User: The target is the dehydratase medium subunit from Bacillota.

Target sequence: MMVRESTAVKPSVIIYVKPHGGQEAKVREVQAGLEEEGIPSVLRSGDGDAVGLAHRGAVESQLEVGVGVDADTMSVHMRKLPSDKPLFVSADRENPIVWRHLGYNAARLVKGIPFKVLPEKETGSIDGSGDLECRIADVVRKLLLQKL

Starting minibinder sequence: SLKERLERLANDFKEDVLKDVGTDEELIEKLEEFLSEFLDIIKSDEKVEIKPIPDSDIEYLAFLLRLFVESSDEEEKKDYFSDFMTFFIRSIIQ

A model of the two together, with the target as the first chain:
Amino acid sequence: MMVRESTAVKPSVIIYVKPHGGQEAKVREVQAGLEEEGIPSVLRSGDGDAVGLAHRGAVESQLEVGVGVDADTMSVHMRKLPSDKPLFVSADRENPIVWRHLGYNAARLVKGIPFKVLPEKETGSIDGSGDLECRIADVVRKLLLQKL
Amino acid sequence: SLKERLERLANDFKEDVLKDVGTDEELIEKLEEFLSEFLDIIKSDEKVEIKPIPDSDIEYLAFLLRLFVESSDEEEKKDYFSDFMTFFIRSIIQ
Repeated sequence: MMVRESTAVKPSVIIYVKPHGGQEAKVREVQAGLEEEGIPSVLRSGDGDAVGLAHRGAVESQLEVGVGVDADTMSVHMRKLPSDKPLFVSADRENPIVWRHLGYNAARLVKGIPFKVLPEKETGSIDGSGDLECRIADVVRKLLLQKL
Repeated sequence: SLKERLERLANDFKEDVLKDVGTDEELIEKLEEFLSEFLDIIKSDEKVEIKPIPDSDIEYLAFLLRLFVESSDEEEKKDYFSDFMTFFIRSIIQ
């Protein structure tokens, strides 16, 4: 008998967690964000920091997207980015809205659709995906306001 | 034609970055020049109606350009730039 969900690797975002206190709430929110966007996920445990774990999840995932979680940080990564250049990094250890939001955007990365914008009042201390990406967005925004 | 001018401008920017991206500051300068000229060309044709772009679309455009710059594989870089241009045009033109 073939089990309908176990005959082959089910393409999933891999969530890698460095074991720590409070991890269940973080994982639950990321999984909820992925599930709401319709993307399956698999939980694994590993050693290292959130960025390295996220990249490891992306490399191991058929969907080429991974989420890394450690005590202080969460990260979303892609297989084809350099391992030290994650797509998203968040240091908000106490805001489940931020945790859920990373799940949404990991799923949207898989689907190739625009990311959800995190509402301003819900942001904690977020270390953005990179200074370059923010600067590009600023240029695009500035020029559209000036020319339209 | 408008289409040909826009395609040439975009290709020139793409090839310039592929050849030598330089520093982040140099990239931002090149990008600003490219987008400014691109939008000026579109604006010069009063028959083209430009739409406002939501912040989420702007962030996705920035994401695609970051991938164009930072991906390690040249063919993927070209794909990301193509995706950027396709999405940008669809976002600003009805």

Expert: All structures and binding outcomes here are computational predictions, not assay measurements.

User: Is mutating the binder's isoleucine 28 to leucine, isoleucine 50 to phenylalanine and glutamate 76 to aspartate an improvement or a regression?

Expert: A predicted improvement, making this the parent sequence. Leu28 keeps target Arg135 and Ile136 but leaves Leu132 and Val139. Phe50 still meets target Leu148, now joined by binder Ile92, and Asp76 preserves the salt bridge to target Lys80. Fuller packing around Leu148 may help.

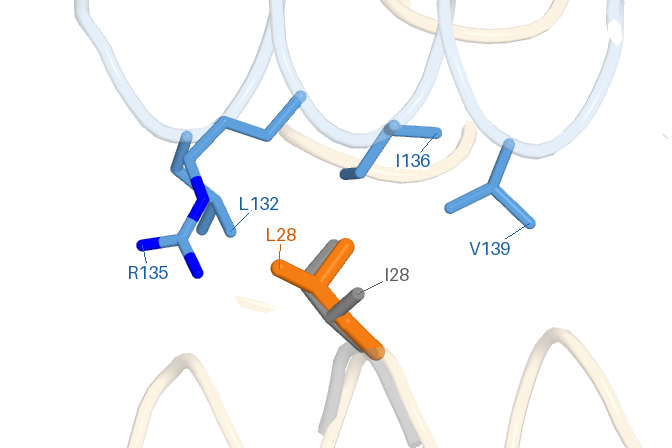
Isoleucine 28 to leucine, with the old side chain gray, the new one orange, and target Leu132, Arg135, Ile136 and Val139 blue. In every panel, a dashed line is a polar contact in that particular model; a bond that most other predictions lack is treated as absent in the text.

User: Does changing glutamate 25 to arginine, aspartate 55 to threonine and arginine 66 to methionine make the binder stick better?

Expert: No, predicted binding is far worse, so the parent stays. Salt bridges to target Arg135, Arg141 and Glu133 disappear, along with Arg66's hydrogen bonds to the target backbone. Methionine's contacts with target Leu81 and Glu133 apparently cannot compensate.

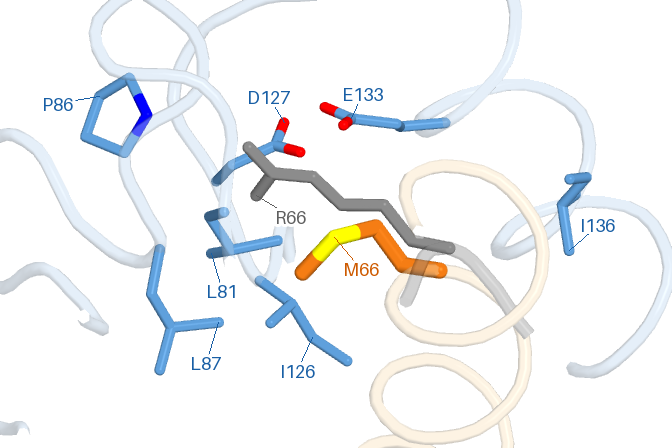
Arginine 66 to methionine, with target Leu81, Pro86 and Glu133.

User: Should leucine 28 to tryptophan, tyrosine 60 to serine and phenylalanine 87 to leucine enhance or reduce affinity?

Expert: They are expected to reduce it sharply, and are dropped. No reliable bound arrangement emerges. Removing both aromatic rings from around target Pro114 may undermine that patch, while tryptophan may crowd target Arg135 and Ile136.

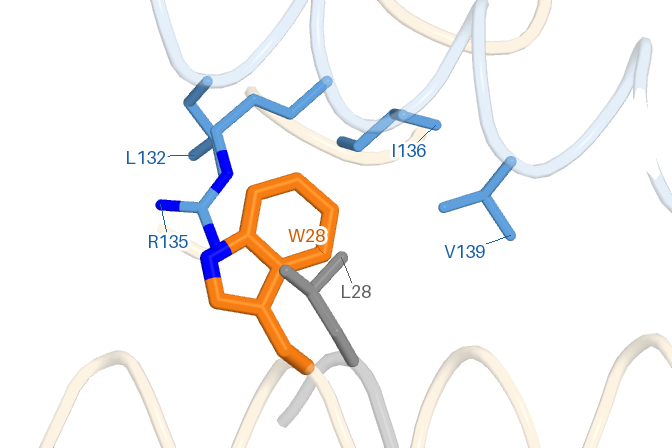
Leucine 28 to tryptophan, with target Leu132, Arg135, Ile136 and Val139.

User: Where does a variant with serine 72 to glutamate, glutamate 75 to aspartate, tyrosine 80 to phenylalanine and isoleucine 92 to leucine land against the parent sequence?

Expert: Above it in the predictions, so all four carry forward. Binder Phe80 rests against target Lys80 as tyrosine did. Glu72 only grazes the target, Asp75 makes no lasting contact, and Leu92 loosens the contact with target Leu148. These contacts do not explain the gain.

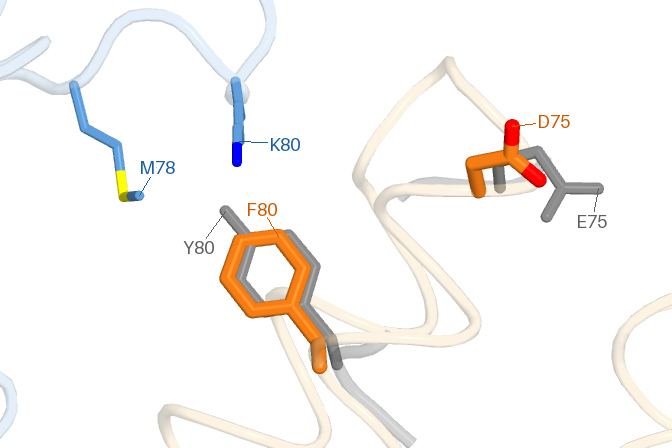
Tyrosine 80 to phenylalanine and glutamate 75 to aspartate, with target Met78 and Lys80.

User: What is the expected outcome of leucine 39 to glutamine, alanine 62 to glutamate and phenylalanine 88 to aspartate?

Expert: Greatly diminished binding is expected, and the parent stands. The variant finds no convincing placement. In the parent, Leu39 covers target Leu143, Leu144 and Lys147, Ala62 fits against target Ile136 and Ala137, and Phe88 brushes target Leu144. Burying polar groups against this largely hydrophobic helix is probably costly.

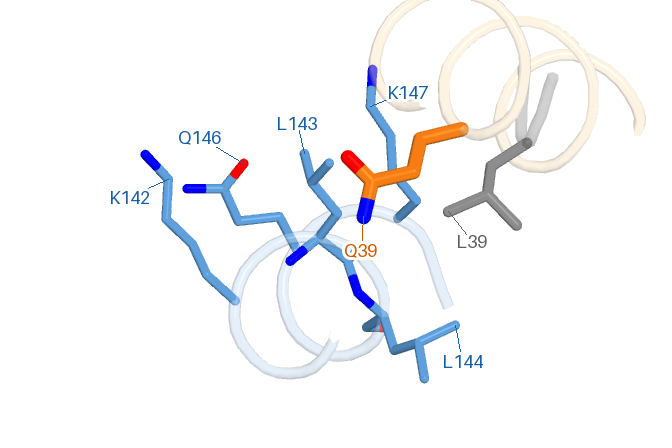
Leucine 39 to glutamine, overlaid on the parent's pose, with target Leu143, Leu144 and Lys147.

User: Can I order aspartate 40 to serine, glutamate 70 to serine and serine 71 to asparagine without losing binding?

Expert: No, predicted binding drops, so keep the parent. Removing the two carboxylates costs salt bridges to target Lys147 and Lys85. Asn71 adds a hydrogen bond to the backbone of target Lys80, seemingly too little in exchange.

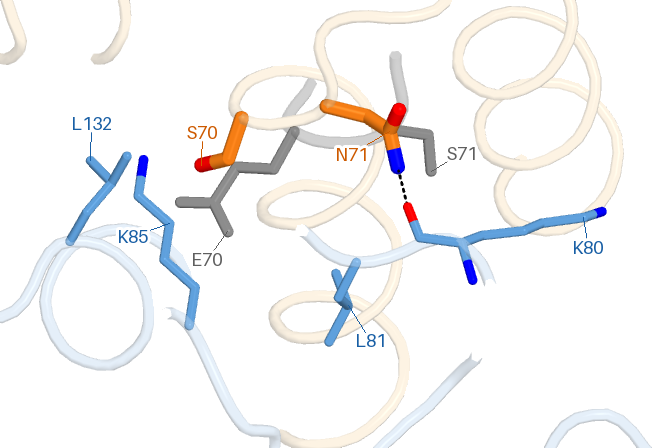
Glutamate 70 to serine and serine 71 to asparagine, with target Lys80 and Lys85.

User: Is leucine 65 to isoleucine, with serine 71 to alanine and aspartate 73 to glutamate, an improvement or a regression?

Expert: A computed improvement, and the new parent sequence. Ile65 keeps target Ile136, Ala71 skims target Lys80 and Leu81, and Glu73 remains unengaged. Binder Glu70 loses its salt bridge, but Glu72 gains a backbone hydrogen bond with target Lys80 and contact with Leu81, suggesting a better-seated loop.

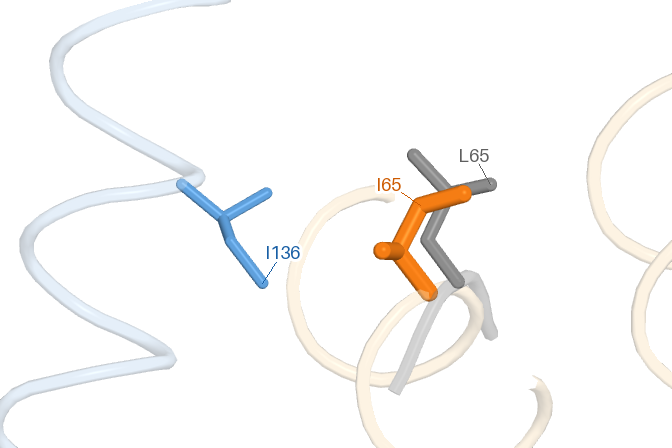
Leucine 65 to isoleucine, with target Ile136.

User: Do leucine 28 to isoleucine, tyrosine 60 to phenylalanine, glutamate 72 to serine and aspartate 76 to glutamate strengthen binding?

Expert: No, modelled binding worsens, and none is kept. Ile28 adds target Val139, and Phe60 covers the same patch as tyrosine. However, Ser72 trades packing against target Leu81 and Pro82 for another hydrogen bond, and Glu76 lacks the salt bridge to target Lys80. Those losses may be responsible.

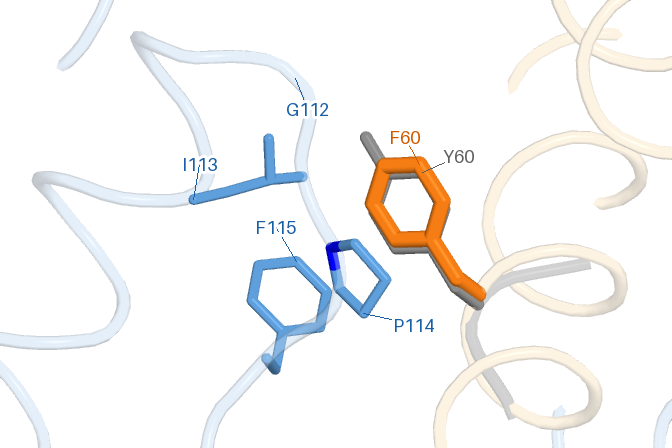
Tyrosine 60 to phenylalanine, with target Gly112, Ile113, Pro114 and Phe115.

User: Are leucine 61 to isoleucine, alanine 71 to arginine and glutamate 72 to arginine affinity-enhancing or affinity-reducing?

Expert: Together they are expected to be strongly reducing, so the parent remains. The contacts do not show why: Ile61 engages target Val140 more fully, and Arg72 adds a hydrogen bond to the backbone of target Arg79. Possibly two arginines are repelled by the target's positively charged Arg79 and Lys80.

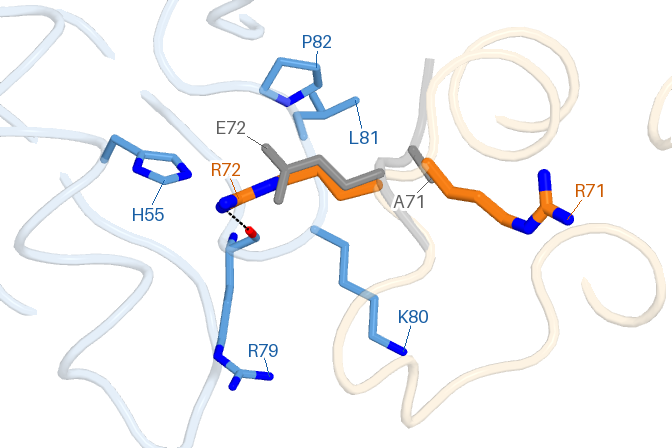
Alanine 71 to arginine and glutamate 72 to arginine, with target Arg79, Lys80, Leu81 and Pro82.

User: Where does leucine 31 to phenylalanine, with glutamate 59 to asparagine and leucine 67 to alanine, land?

Expert: Above the parent sequence in predicted binding, so it takes over. Phe31 retains target Ile136 and Val139 and also reaches Val140. Asn59 gives up a salt bridge to target Arg141, and Ala67 withdraws from target Met78 and mostly from Leu81, while binder Glu70 regains target Lys85. The ring's broader hydrophobic coverage may help outweigh the losses.

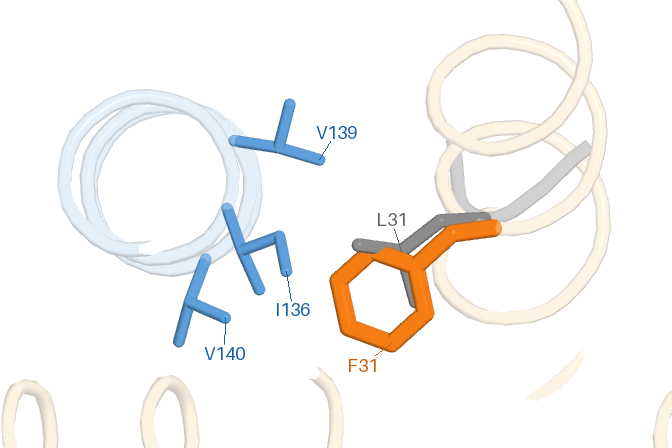
Leucine 31 to phenylalanine, with target Ile136, Val139 and Val140.

User: What should I expect from serine 36 to tyrosine, aspartate 55 to glutamate, alanine 67 to tyrosine and phenylalanine 87 to methionine?

Expert: Much weaker predicted binding, leaving the parent in place. Glu55 and Met87 preserve contacts with target Arg141 and Pro114. Tyr36 loses serine's hydrogen bond to target Lys147, and Tyr67 lies against target Leu81 and Leu87. The tyrosines may be too bulky, though the contacts hardly explain so large a fall.

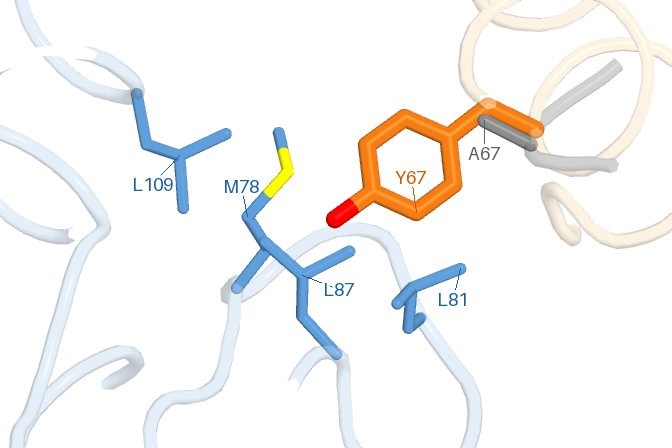
Alanine 67 to tyrosine, with target Met78, Leu81, Leu87 and Leu109.

User: Can I introduce leucine 27 to glutamate, phenylalanine 31 to tyrosine and phenylalanine 87 to glutamine without sacrificing binding?

Expert: No, computed binding falls steeply, so stay with the parent. The binder shifts, Glu27 loses target Leu132, Tyr31 loses target Ile136, Val139 and Val140, and Gln87 scarcely reaches target Pro114. Each mutation adds polarity against a nonpolar surface, which probably offers nothing to replace hydrogen bonds with water.

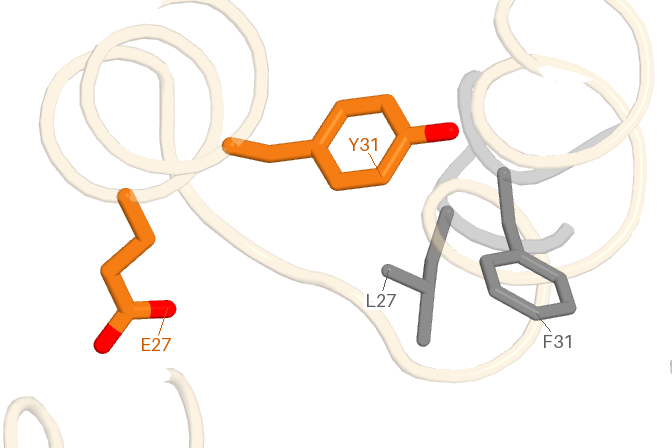
Phenylalanine 31 to tyrosine and leucine 27 to glutamate, with the parent overlaid on the new pose.

User: Is leucine 27 to serine, with aspartate 57 to isoleucine and alanine 62 to valine, an improvement or a regression?

Expert: A large predicted regression, which is discarded. Ser27 lets go of target Leu132, while position 57 remains at the fringe of target Pro114. Val62 exchanges target Glu133 for Val140, and binder Phe31 loses target Ile136. The branched valine may disturb a close fit that alanine allows.

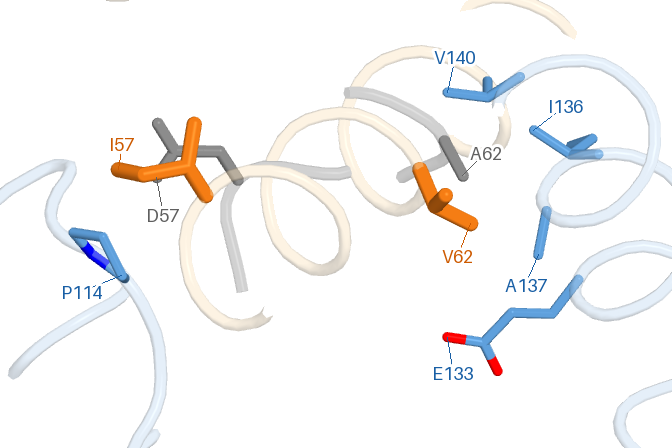
Alanine 62 to valine and aspartate 57 to isoleucine, with target Pro114, Ile136, Ala137 and Val140.

User: Does the binder stick better with lysine 43 to isoleucine, isoleucine 53 to methionine and phenylalanine 81 to lysine?

Expert: No, predicted binding stays roughly where it was, and the parent is retained. Ile43 loses a hydrogen bond to the backbone of target Lys147 but adds contact with Leu148, perhaps an even trade. Met53 keeps target Leu144, and binder position 81 stays off the interface.

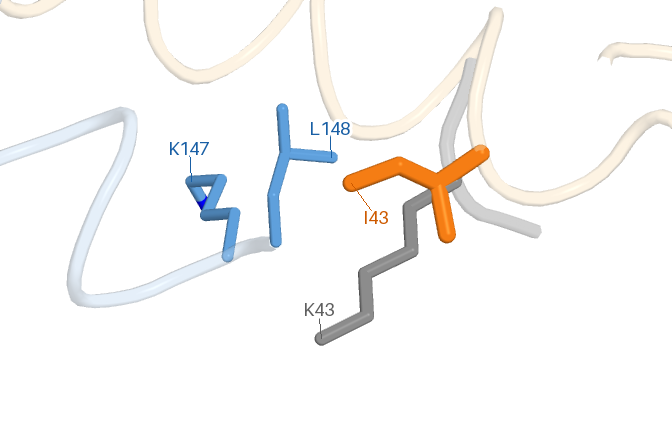
Lysine 43 to isoleucine, with target Lys147 and Leu148.

User: Would aspartate 40 to tyrosine, phenylalanine 50 to leucine and phenylalanine 63 to threonine enhance or reduce affinity?

Expert: They are expected to reduce it, and are not adopted. Tyr40 and Leu50 disengage from target Lys147 and Leu148. Phe63 nestles among target Met78, Leu87, Leu109 and Phe115, whereas threonine keeps only Phe115. Its new hydrogen bond to target Glu133 apparently does not repay these losses.

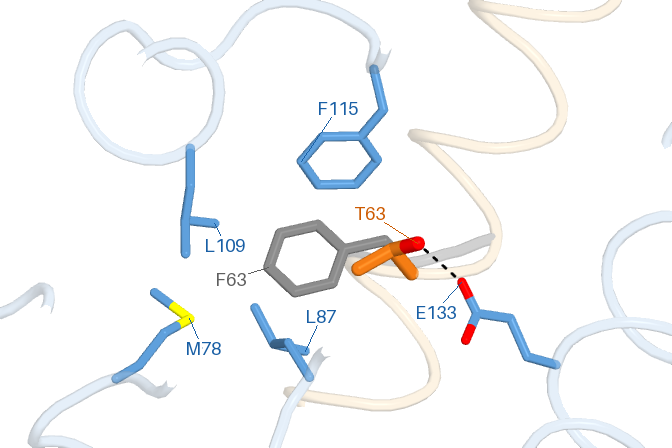
Phenylalanine 63 to threonine, with target Met78, Leu87, Leu109, Phe115 and Glu133.

User: Where does serine 36 to threonine, with phenylalanine 63 to leucine and leucine 92 to glutamate, land?

Expert: Far below the parent sequence in the predictions, so nothing changes. Thr36 loses the hydrogen bond to target Lys147, and Glu92 puts a charge against target Leu144. Leu63 misses target Met78 and Leu109, suggesting that this pocket needs size as well as hydrophobicity.

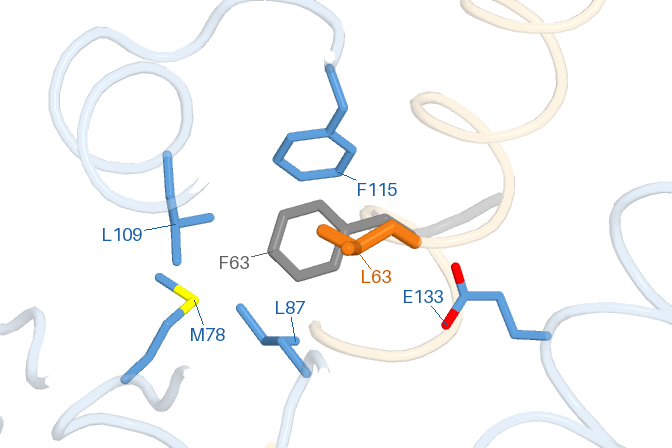
Phenylalanine 63 to leucine, with target Met78, Leu87, Leu109 and Phe115.

User: What is the likely outcome of phenylalanine 50 to valine, glutamate 70 to tryptophan and alanine 71 to glutamine?

Expert: Sharply diminished predicted binding, and the parent holds. Val50 keeps target Leu148, and Gln71 hydrogen-bonds to the backbone of target Lys80. Trp70 touches target Lys85 and Leu132 but cannot form glutamate's salt bridge, and binder Asp76 loses its own to target Lys80. Poorer charge pairing may contribute.

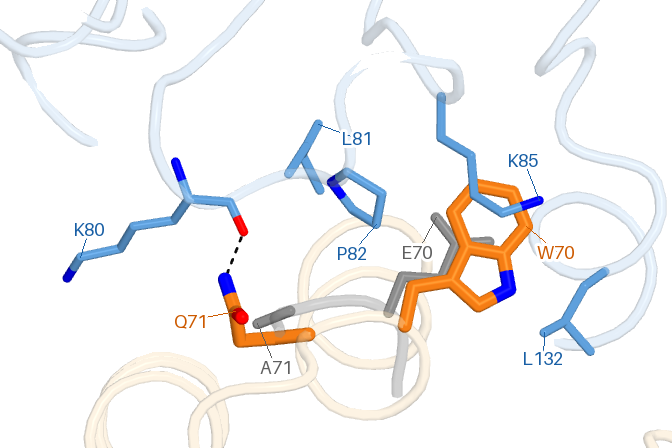
Glutamate 70 to tryptophan and alanine 71 to glutamine, with target Lys80, Lys85 and Leu132.

User: Can I order leucine 27 to isoleucine, arginine 66 to leucine, aspartate 76 to glutamate and phenylalanine 80 to asparagine without losing binding?

Expert: No, binding is predicted to drop heavily, so the variant is set aside. The binder moves, Ile27 leaves target Leu132, and Leu66 cannot form arginine's salt bridge to target Glu133. Binder Glu76 and Asn80 both lose target Lys80. Several anchors seem to fail together.

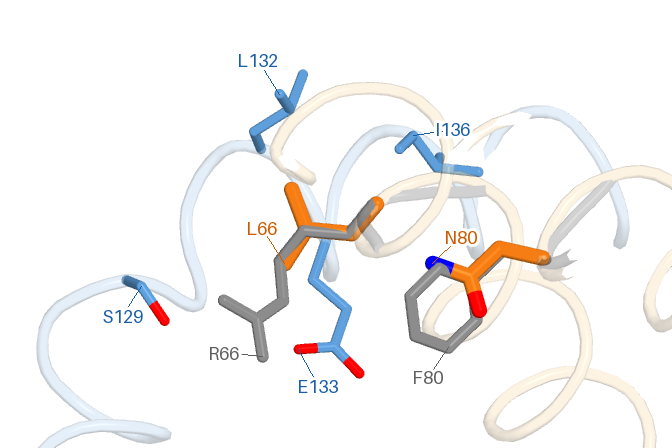
Arginine 66 to leucine and phenylalanine 80 to asparagine, with the parent overlaid on the new pose, beside target Ser129, Leu132, Glu133 and Ile136.

User: Which design is best overall?

Expert: The current parent sequence, established with leucine 31 to phenylalanine and its companion mutations, is predicted to bind far better than the start.

Final sequence: SLKERLERLANDFKEDVLKDVGTDEELLEKFEEFLSEFLDIIKSDEKVEFKPIPDSDINYLAFLIRAFVEAEEEDDKKDFFSDFMTFFIRSLIQ

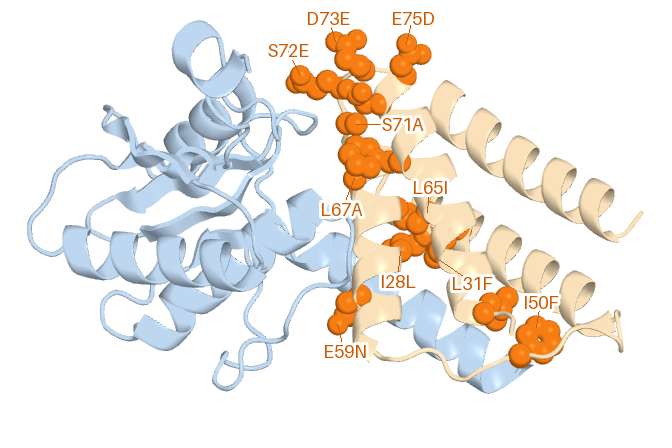
The final complex, with the target pale blue, the binder pale orange, and side chains that differ from the start as orange spheres.

User: What does this target want from a binder?

Expert: Mutations come in groups here, so individual preferences are inferences. The predictions favor a hydrophobic binder face of Leu27, Leu28, Phe31, Leu35, Leu39, Ile58, Ile65 and a small Ala62 along the target helix from Leu132 to Leu144. They also favor aromatic rings: Phe63 in the pocket around target Leu87 and Phe115, and Tyr60 and Phe87 over target Pro114.

Around that core, they favor binder Glu25, Glu32, Asp40, Asp55, Glu70 and Asp76 pairing with target Arg135, Lys142, Lys147, Arg141, Lys85 and Lys80, respectively, and binder Arg66 with target Glu133. They disfavor polar groups in the hydrophobic face, shrinking Phe63, removing several salt bridges at once, and placing arginines at binder positions 71 and 72.